The target is a barstar (barnase inhibitor) domain-containing protein from Actinomycetes.

Target sequence: MSGLEEPSADVSAVKAAEDAERRGAAAHVLDGSELLSKRAALDGIAAVLDFPEWAGRNLDALYDCLTDLSWLPEGEHVLIWSGYQALADYDPKAYRKISAVLKEASETSFCGRTFTAVLTRN

Starting minibinder sequence: ESEYALLIRIDKARLAQLREQVRQIQEENGIDIPEEMGEEIGDDADLDDDDVSPAMQVLKLLIAIARQKRRIRWYEKKLAAEQ

Predicted structure:
Amino acid sequence: MSGLEEPSADVSAVKAAEDAERRGAAAHVLDGSELLSKRAALDGIAAVLDFPEWAGRNLDALYDCLTDLSWLPEGEHVLIWSGYQALADYDPKAYRKISAVLKEASETSFCGRTFTAVLTRN
Amino acid sequence: ESEYALLIRIDKARLAQLREQVRQIQEENGIDIPEEMGEEIGDDADLDDDDVSPAMQVLKLLIAIARQKRRIRWYEKKLAAEQ
Repeated sequence: MSGLEEPSADVSAVKAAEDAERRGAAAHVLDGSELLSKRAALDGIAAVLDFPEWAGRNLDALYDCLTDLSWLPEGEHVLIWSGYQALADYDPKAYRKISAVLKEASETSFCGRTFTAVLTRN
Repeated sequence: ESEYALLIRIDKARLAQLREQVRQIQEENGIDIPEEMGEEIGDDADLDDDDVSPAMQVLKLLIAIARQKRRIRWYEKKLAAEQ
């Protein structure tokens, strides 16, 4: 139904990246283990996906960028957010809001780009 | 047509939709916040994500309008560089 994959205790970022590459997708691995706030998580996502200069540091701007991706090559782009539990534990409200944006953005494609998120504990 | 030219056309239509949303909310609620307020507040402001008051909705939309304008300019620069 959505492109946001529910985490599994056994799935690692390495495995998720290998799976993405095997299907021809581009894997973007975010080490989330020290991302403990909304701003830190937004900044980390922006960095690994090369967000353009017009992007703001807020949830609305995150959605706008994830449903665009025109600065990246055509195809599927997978954000692999490892260590997501750090944010979920330290700022659960931010985690829920960011996760909702990732899920919503994964339901859209644009100019040959699609977005998927995979959240892993490792 | 260049992909950037398509993106600019789509984004201008979306900008018009955002402006219409602002107009409707402001008319329904007696609000008159100028569009430039979005640029003055900026995309770095940490507005309350849970505040659903009409005035806050307008402010968030004006910030989105300002971002949409920056996005259009960014694509216009890309299009010019292709030529």

Every structure and binding outcome described here is a computational prediction, not a measurement.

## Mutant 1: D50H+Y75V

The binder's loop residue D50 forms salt bridges with target K93 and K97, while Y75 on helix 3 hydrogen-bonds to target D68 and S70. Computed binding is essentially unchanged by D50H+Y75V. Neither new residue keeps a steady contact, and a few contacts elsewhere shift, suggesting that both original side chains are dispensable. The start remains the running best.

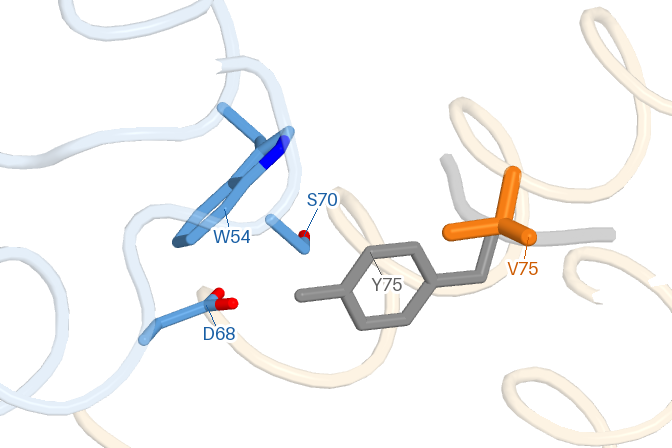
Y75V, with the old side chain in gray, the new one in orange, and target W54, D68 and S70 in blue. Only one of the repeated predictions is pictured each time, with dashes for its possible hydrogen bonds; the text counts only contacts that most of the models share.

## Mutant 2: E3L+R67G

E3, on binder helix 1, pairs with target R113, touches C111 and lies near the like-charged E74. Binder R67, on helix 3, rests against target W54, D60 and A61 and pairs with D64. E3L+R67G is computed to be strongly unfavorable. No reliable binding pose emerges. Losing the salt bridges or placing flexible glycine in a helix could be responsible, but the substitutions cannot be separated here.

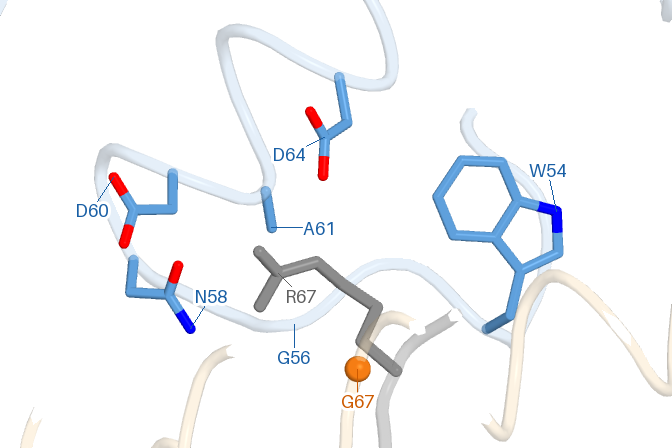
R67G beside target W54, D60, A61 and D64.

## Mutant 3: W74L

W74, on binder helix 3, lies against target P52, E53 and W54. With W74L, computed binding goes down sharply. Leucine only grazes target W54, so hydrophobicity alone probably cannot replace tryptophan's broad ring.

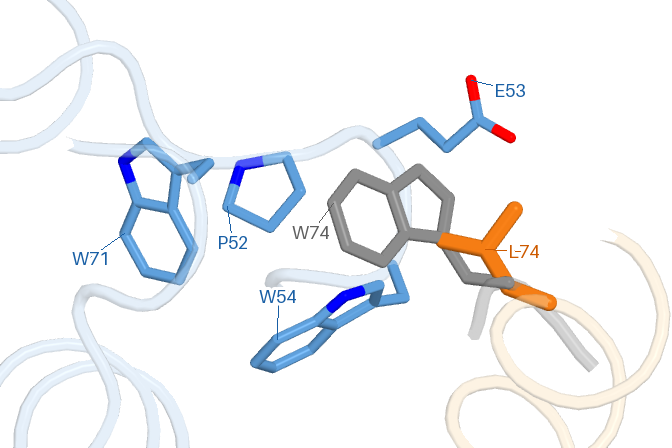
W74L with target P52, E53, W54 and W71.

## Mutant 4: W74R

W74R puts a long, charged side chain in place of the same ring over target P52, E53 and W54. It is computed to be highly unfavorable. The binder can no longer be placed with confidence, which suggests that arginine is a poor substitute for the ring despite the nearby acid.

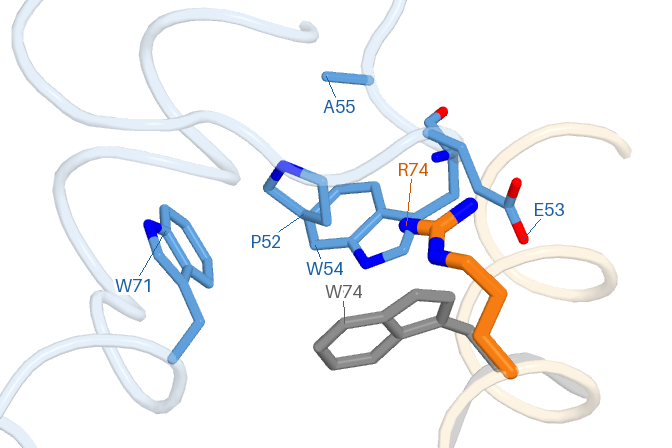
W74R laid onto the earlier design's pose, near target P52, E53 and W54.

## Mutant 5: Y75G

Y75G removes the binder side chain that hydrogen-bonds to target D68 and S70. Computed binding holds steady. Glycine makes no lasting contact, while binder L7 now touches target S70. These hydrogen bonds may add little because water can replace them.

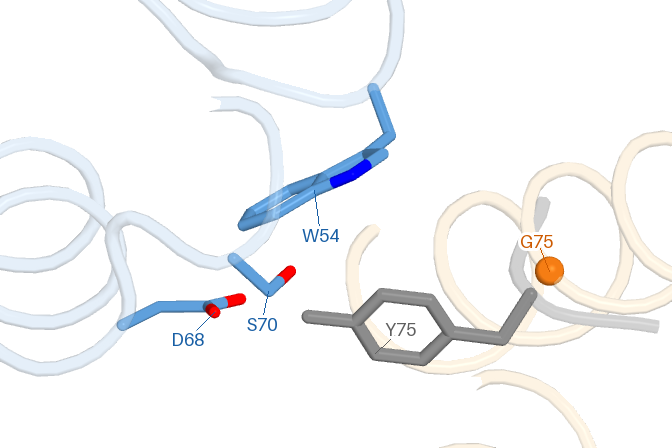
Y75G near target W54, D68 and S70.

## Mutant 6: L7I+R67K

L7, on binder helix 1, touches target F110, and binder R67 combines packing around target W54 with a salt bridge to D64. Computed binding goes down steeply with L7I+R67K, and the pose becomes uncertain. Lysine keeps the charge but lacks arginine's flat guanidinium group, a plausible cause that this pair does not isolate.

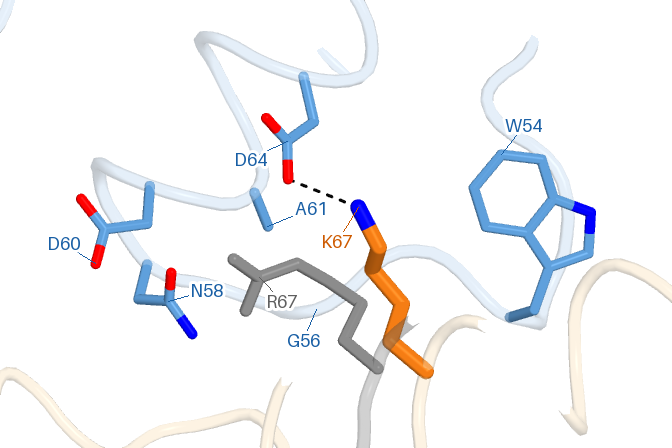
R67K among target W54, D60, A61 and D64.

## Mutant 7: K60R+K77R

Neither K60 nor K77, both on binder helix 3, contacts the target steadily. K60R+K77R is computed to be favorable and becomes the running best. R77 forms a salt bridge with target E53, and R60 brushes target D60. Arginine's longer reach may help it meet these acids, though neither substitution can take sole credit.

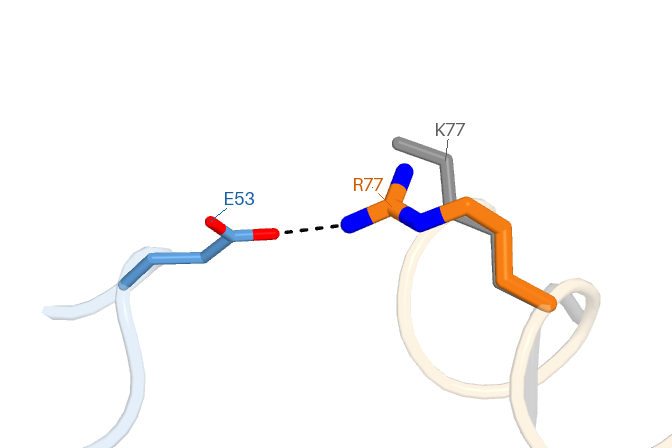
K77R and target E53.

## Mutant 8: L7V+D49N

In the running best, binder L7 touches target S70 and F110, while loop residue D49 pairs with target K38 and touches L59. L7V+D49N is computed to be neutral. Valine still reaches target F110, and asparagine only skims target K97. Binder D48 takes over the contacts with K38 and L59, which probably cushions the loss.

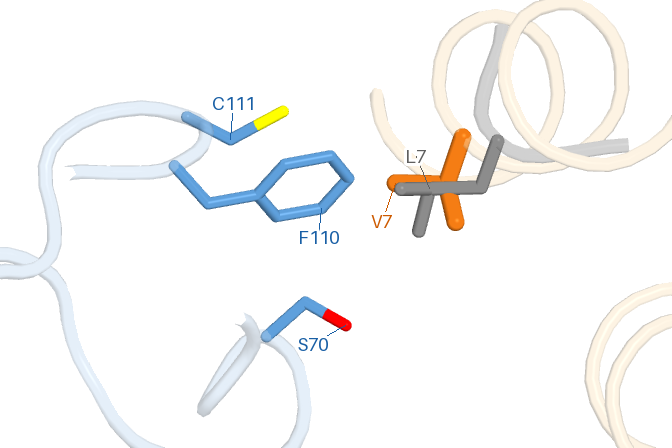
L7V beside target S70, F110 and C111.

## Mutant 9: D44Y

Binder loop residue D44 forms salt bridges with target R39 and R57, plus a backbone hydrogen bond to R39. With D44Y, computed binding goes down. Tyrosine leans on target R57 without those polar links, and binder D43 loses its backbone bond to that residue. A small acid seems better suited to these arginines.

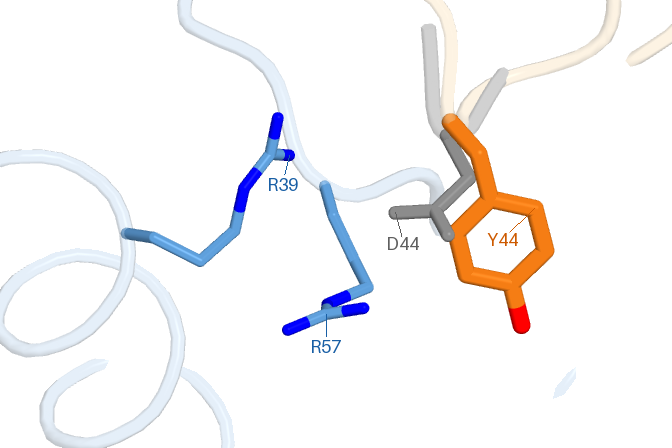
D44Y with target R39 and R57.

## Mutant 10: R67A

R67A shortens the binder arginine that lies against target W54 and A61 and pairs with D64. The substitution is computed to be very unfavorable. Alanine scarcely reaches W54, and the binder loop loses links to target N58 and R39. Changed alone this time, R67 appears to be an anchor that also helps seat the loop.

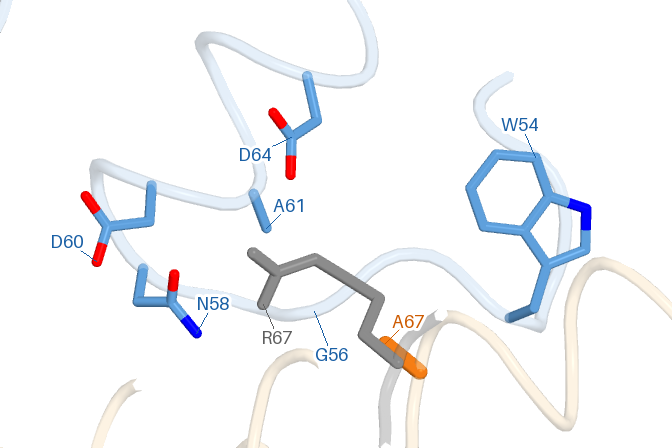
R67A facing target W54, N58, A61 and D64.

## Mutant 11: R71K

R71, on binder helix 3, touches target W54 and forms a salt bridge with D68. Computed binding goes up with R71K, which joins K60R+K77R in the running best. Lysine keeps both interactions, while binder Y75 loses its hydrogen bond to target D68. The contacts do not explain the gain.

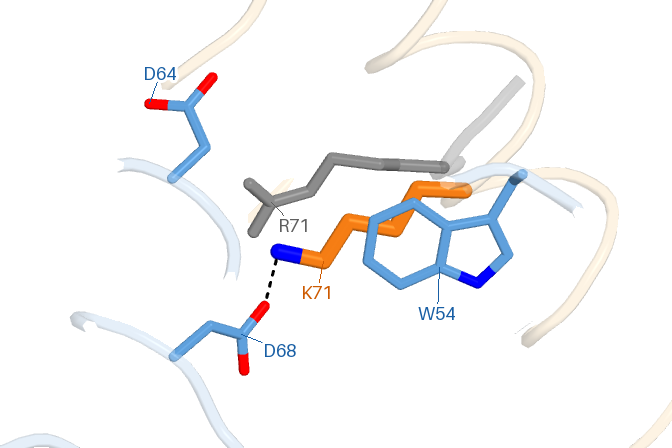
R71K near target W54, D64 and D68.

## Mutant 12: R60N

Binder R60 makes only glancing contact with target D60. R60N is computed to be unfavorable. Asparagine has no steady partner, and binder D49 leaves target L59. A positive charge near this acidic patch may help even without a firm salt bridge.

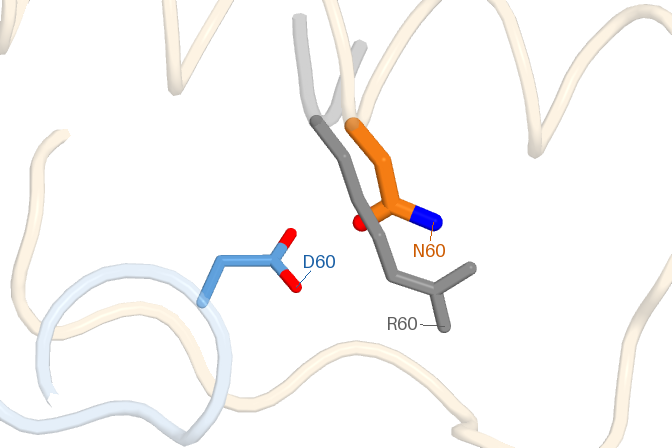
R60N and target D60.

## Mutant 13: L7I

L7I moves the branch point of the binder side chain resting on target S70 and F110. Computed binding stays level, so the substitution is not kept. Isoleucine retains both contacts, while binder R60 gains a salt bridge to target D60 and binder Y75 a hydrogen bond to target W71. This tolerance points to R67K as the likelier problem in mutant 6.

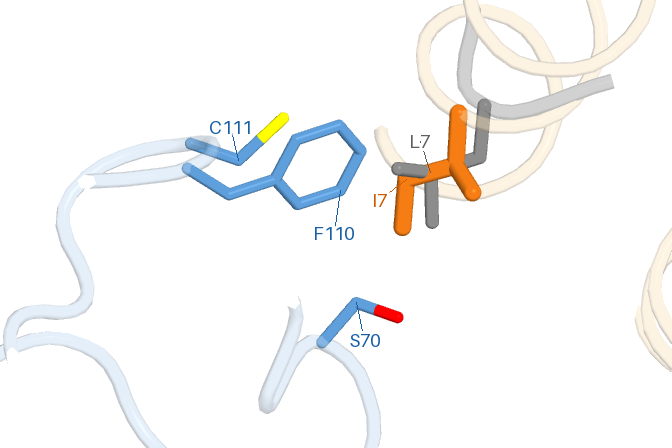
L7I with target S70, F110 and C111.

## Mutant 14: W74Q

Binder W74 now sits against target P52, W54 and W71. On introducing W74Q, computed binding goes down. Glutamine touches and hydrogen-bonds to W54 but misses the other two. The bond may soften the loss, yet the wide aromatic surface again seems preferred.

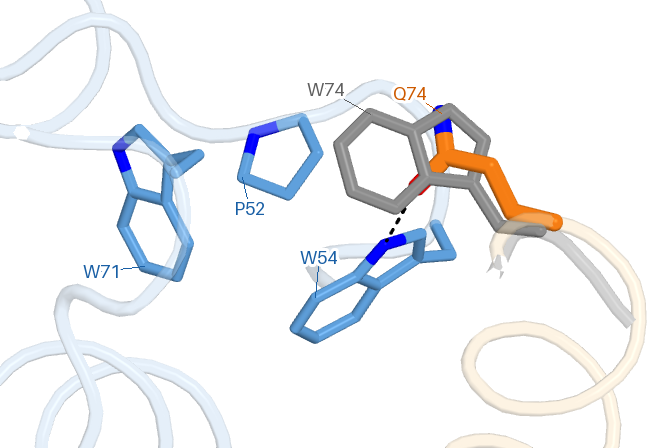
W74Q beside target P52, W54 and W71.

## Mutant 15: D46P

D46, in the binder loop, lightly touches target K38 and R39. D46P leaves computed binding about where it was. Proline makes no steady contact, and the backbone bond between binder D43 and target R57 disappears, so neither interaction looks essential.

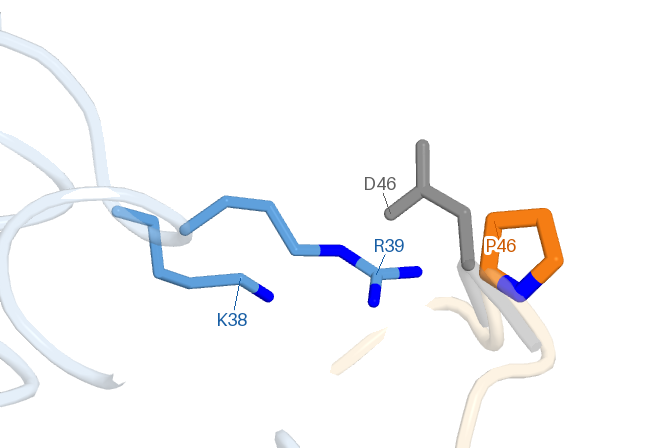
D46P near target K38 and R39.

## Mutant 16: D43A

Binder loop residue D43 touches target G56, bonds backbone to backbone with R57, and hydrogen-bonds to N58 through both side chain and backbone. D43A is computed to be favorable and is added to the running best.

Alanine keeps only the backbone bond to N58. However, binder D44 gains packing and a hydrogen bond with target R57, and binder A45 gains a backbone bond to target N58. The loop may settle into a better fit, outweighing contacts lost by binder D49 and R70.

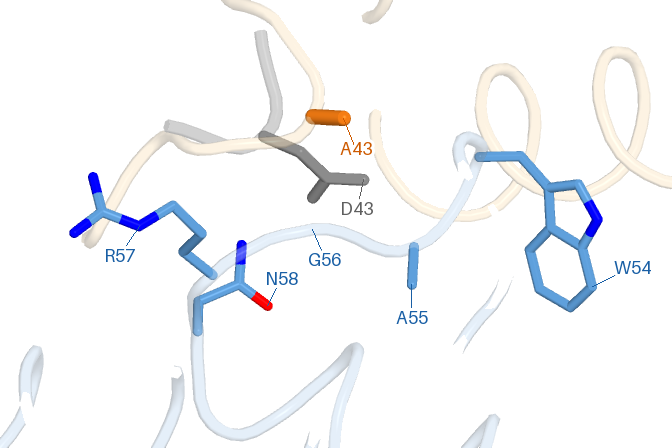
D43A alongside target G56, R57 and N58.

## Mutant 17: D50M

D50M replaces the binder acid paired with target K93 and K97 with a nonpolar residue. Computed binding hardly moves. Methionine finds no steady partner, and binder D48 replaces D49 in pairing with target K38. The loop's several acids seem able to cover for one another.

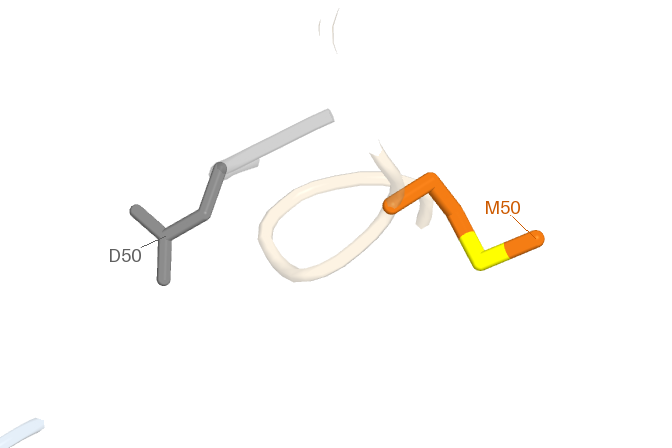
D50M, with the old binder laid onto the new pose and no target residue close enough to draw.

## Mutant 18: A43L+Y75S

Binder A43 bonds through its backbone to target N58, and binder Y75 hydrogen-bonds to target S70 and the W71 backbone. A43L+Y75S is computed to be neutral and is not carried forward. Leucine keeps the backbone bond and reaches target W54, serine has no steady contact, and binder R14 pairs with target D64. Both positions may be permissive, or gains and losses may cancel.

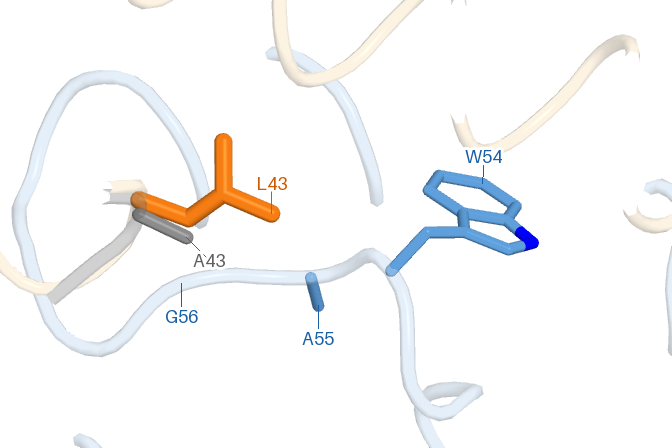
A43L with target W54, A55 and G56.

## Mutant 19: L7H+D50G

Binder L7 rests on target S70 and F110, and binder D50 pairs with target K93 and K97. With L7H+D50G, computed binding goes down by a wide margin. Histidine keeps the packing and adds a hydrogen bond to target D68, but glycine loses the salt bridges, and contacts with target K38 and W71 also vanish. Since other D50 replacements are tolerated, a polar residue against F110 or extra loop flexibility from glycine may be the cause.

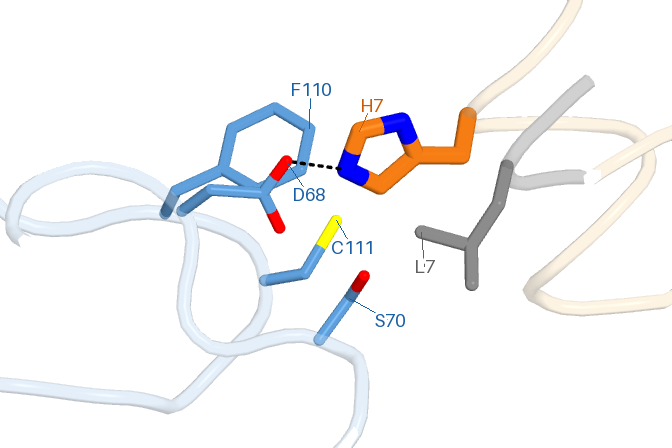
L7H near target D68, S70, F110 and C111.

## What the predictions favor

The best design overall is mutant 16, carrying D43A+K60R+R71K+K77R. Its computed binding is far above that of the start, and its interface is predicted with confidence.

Final sequence: ESEYALLIRIDKARLAQLREQVRQIQEENGIDIPEEMGEEIGADADLDDDDVSPAMQVLRLLIAIARQKRKIRWYERKLAAEQ

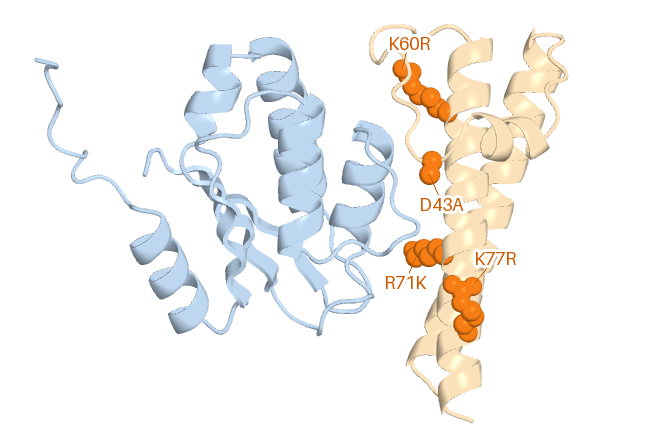
The final complex, with the target in pale blue, the binder in pale orange and the side chains that differ from the start as orange spheres.

The predictions favor a binder helix that packs around target W54 and offers positive charges to the surrounding acids. Binder R67 and W74 carry this interface, the arginine combining packing with a salt bridge to target D64 and the tryptophan covering target P52, E53, W54 and W71. Lysine is preferred at binder position 71, facing target D68, and arginines at 60 and 77 are favored as a pair, facing target D60 and E53.

In the binder loop, the models prefer aspartate at 44, near target R39 and R57, and an uncharged residue such as alanine at 43, with its backbone bonded to target N58. Binder position 7 accepts leucine, isoleucine or valine against target F110, and positions 46, 49, 50 and 75 tolerate some change.

The predictions argue against replacing binder R67 or W74, removing the charge at 44 or 60, or combining histidine at 7 with glycine at 50.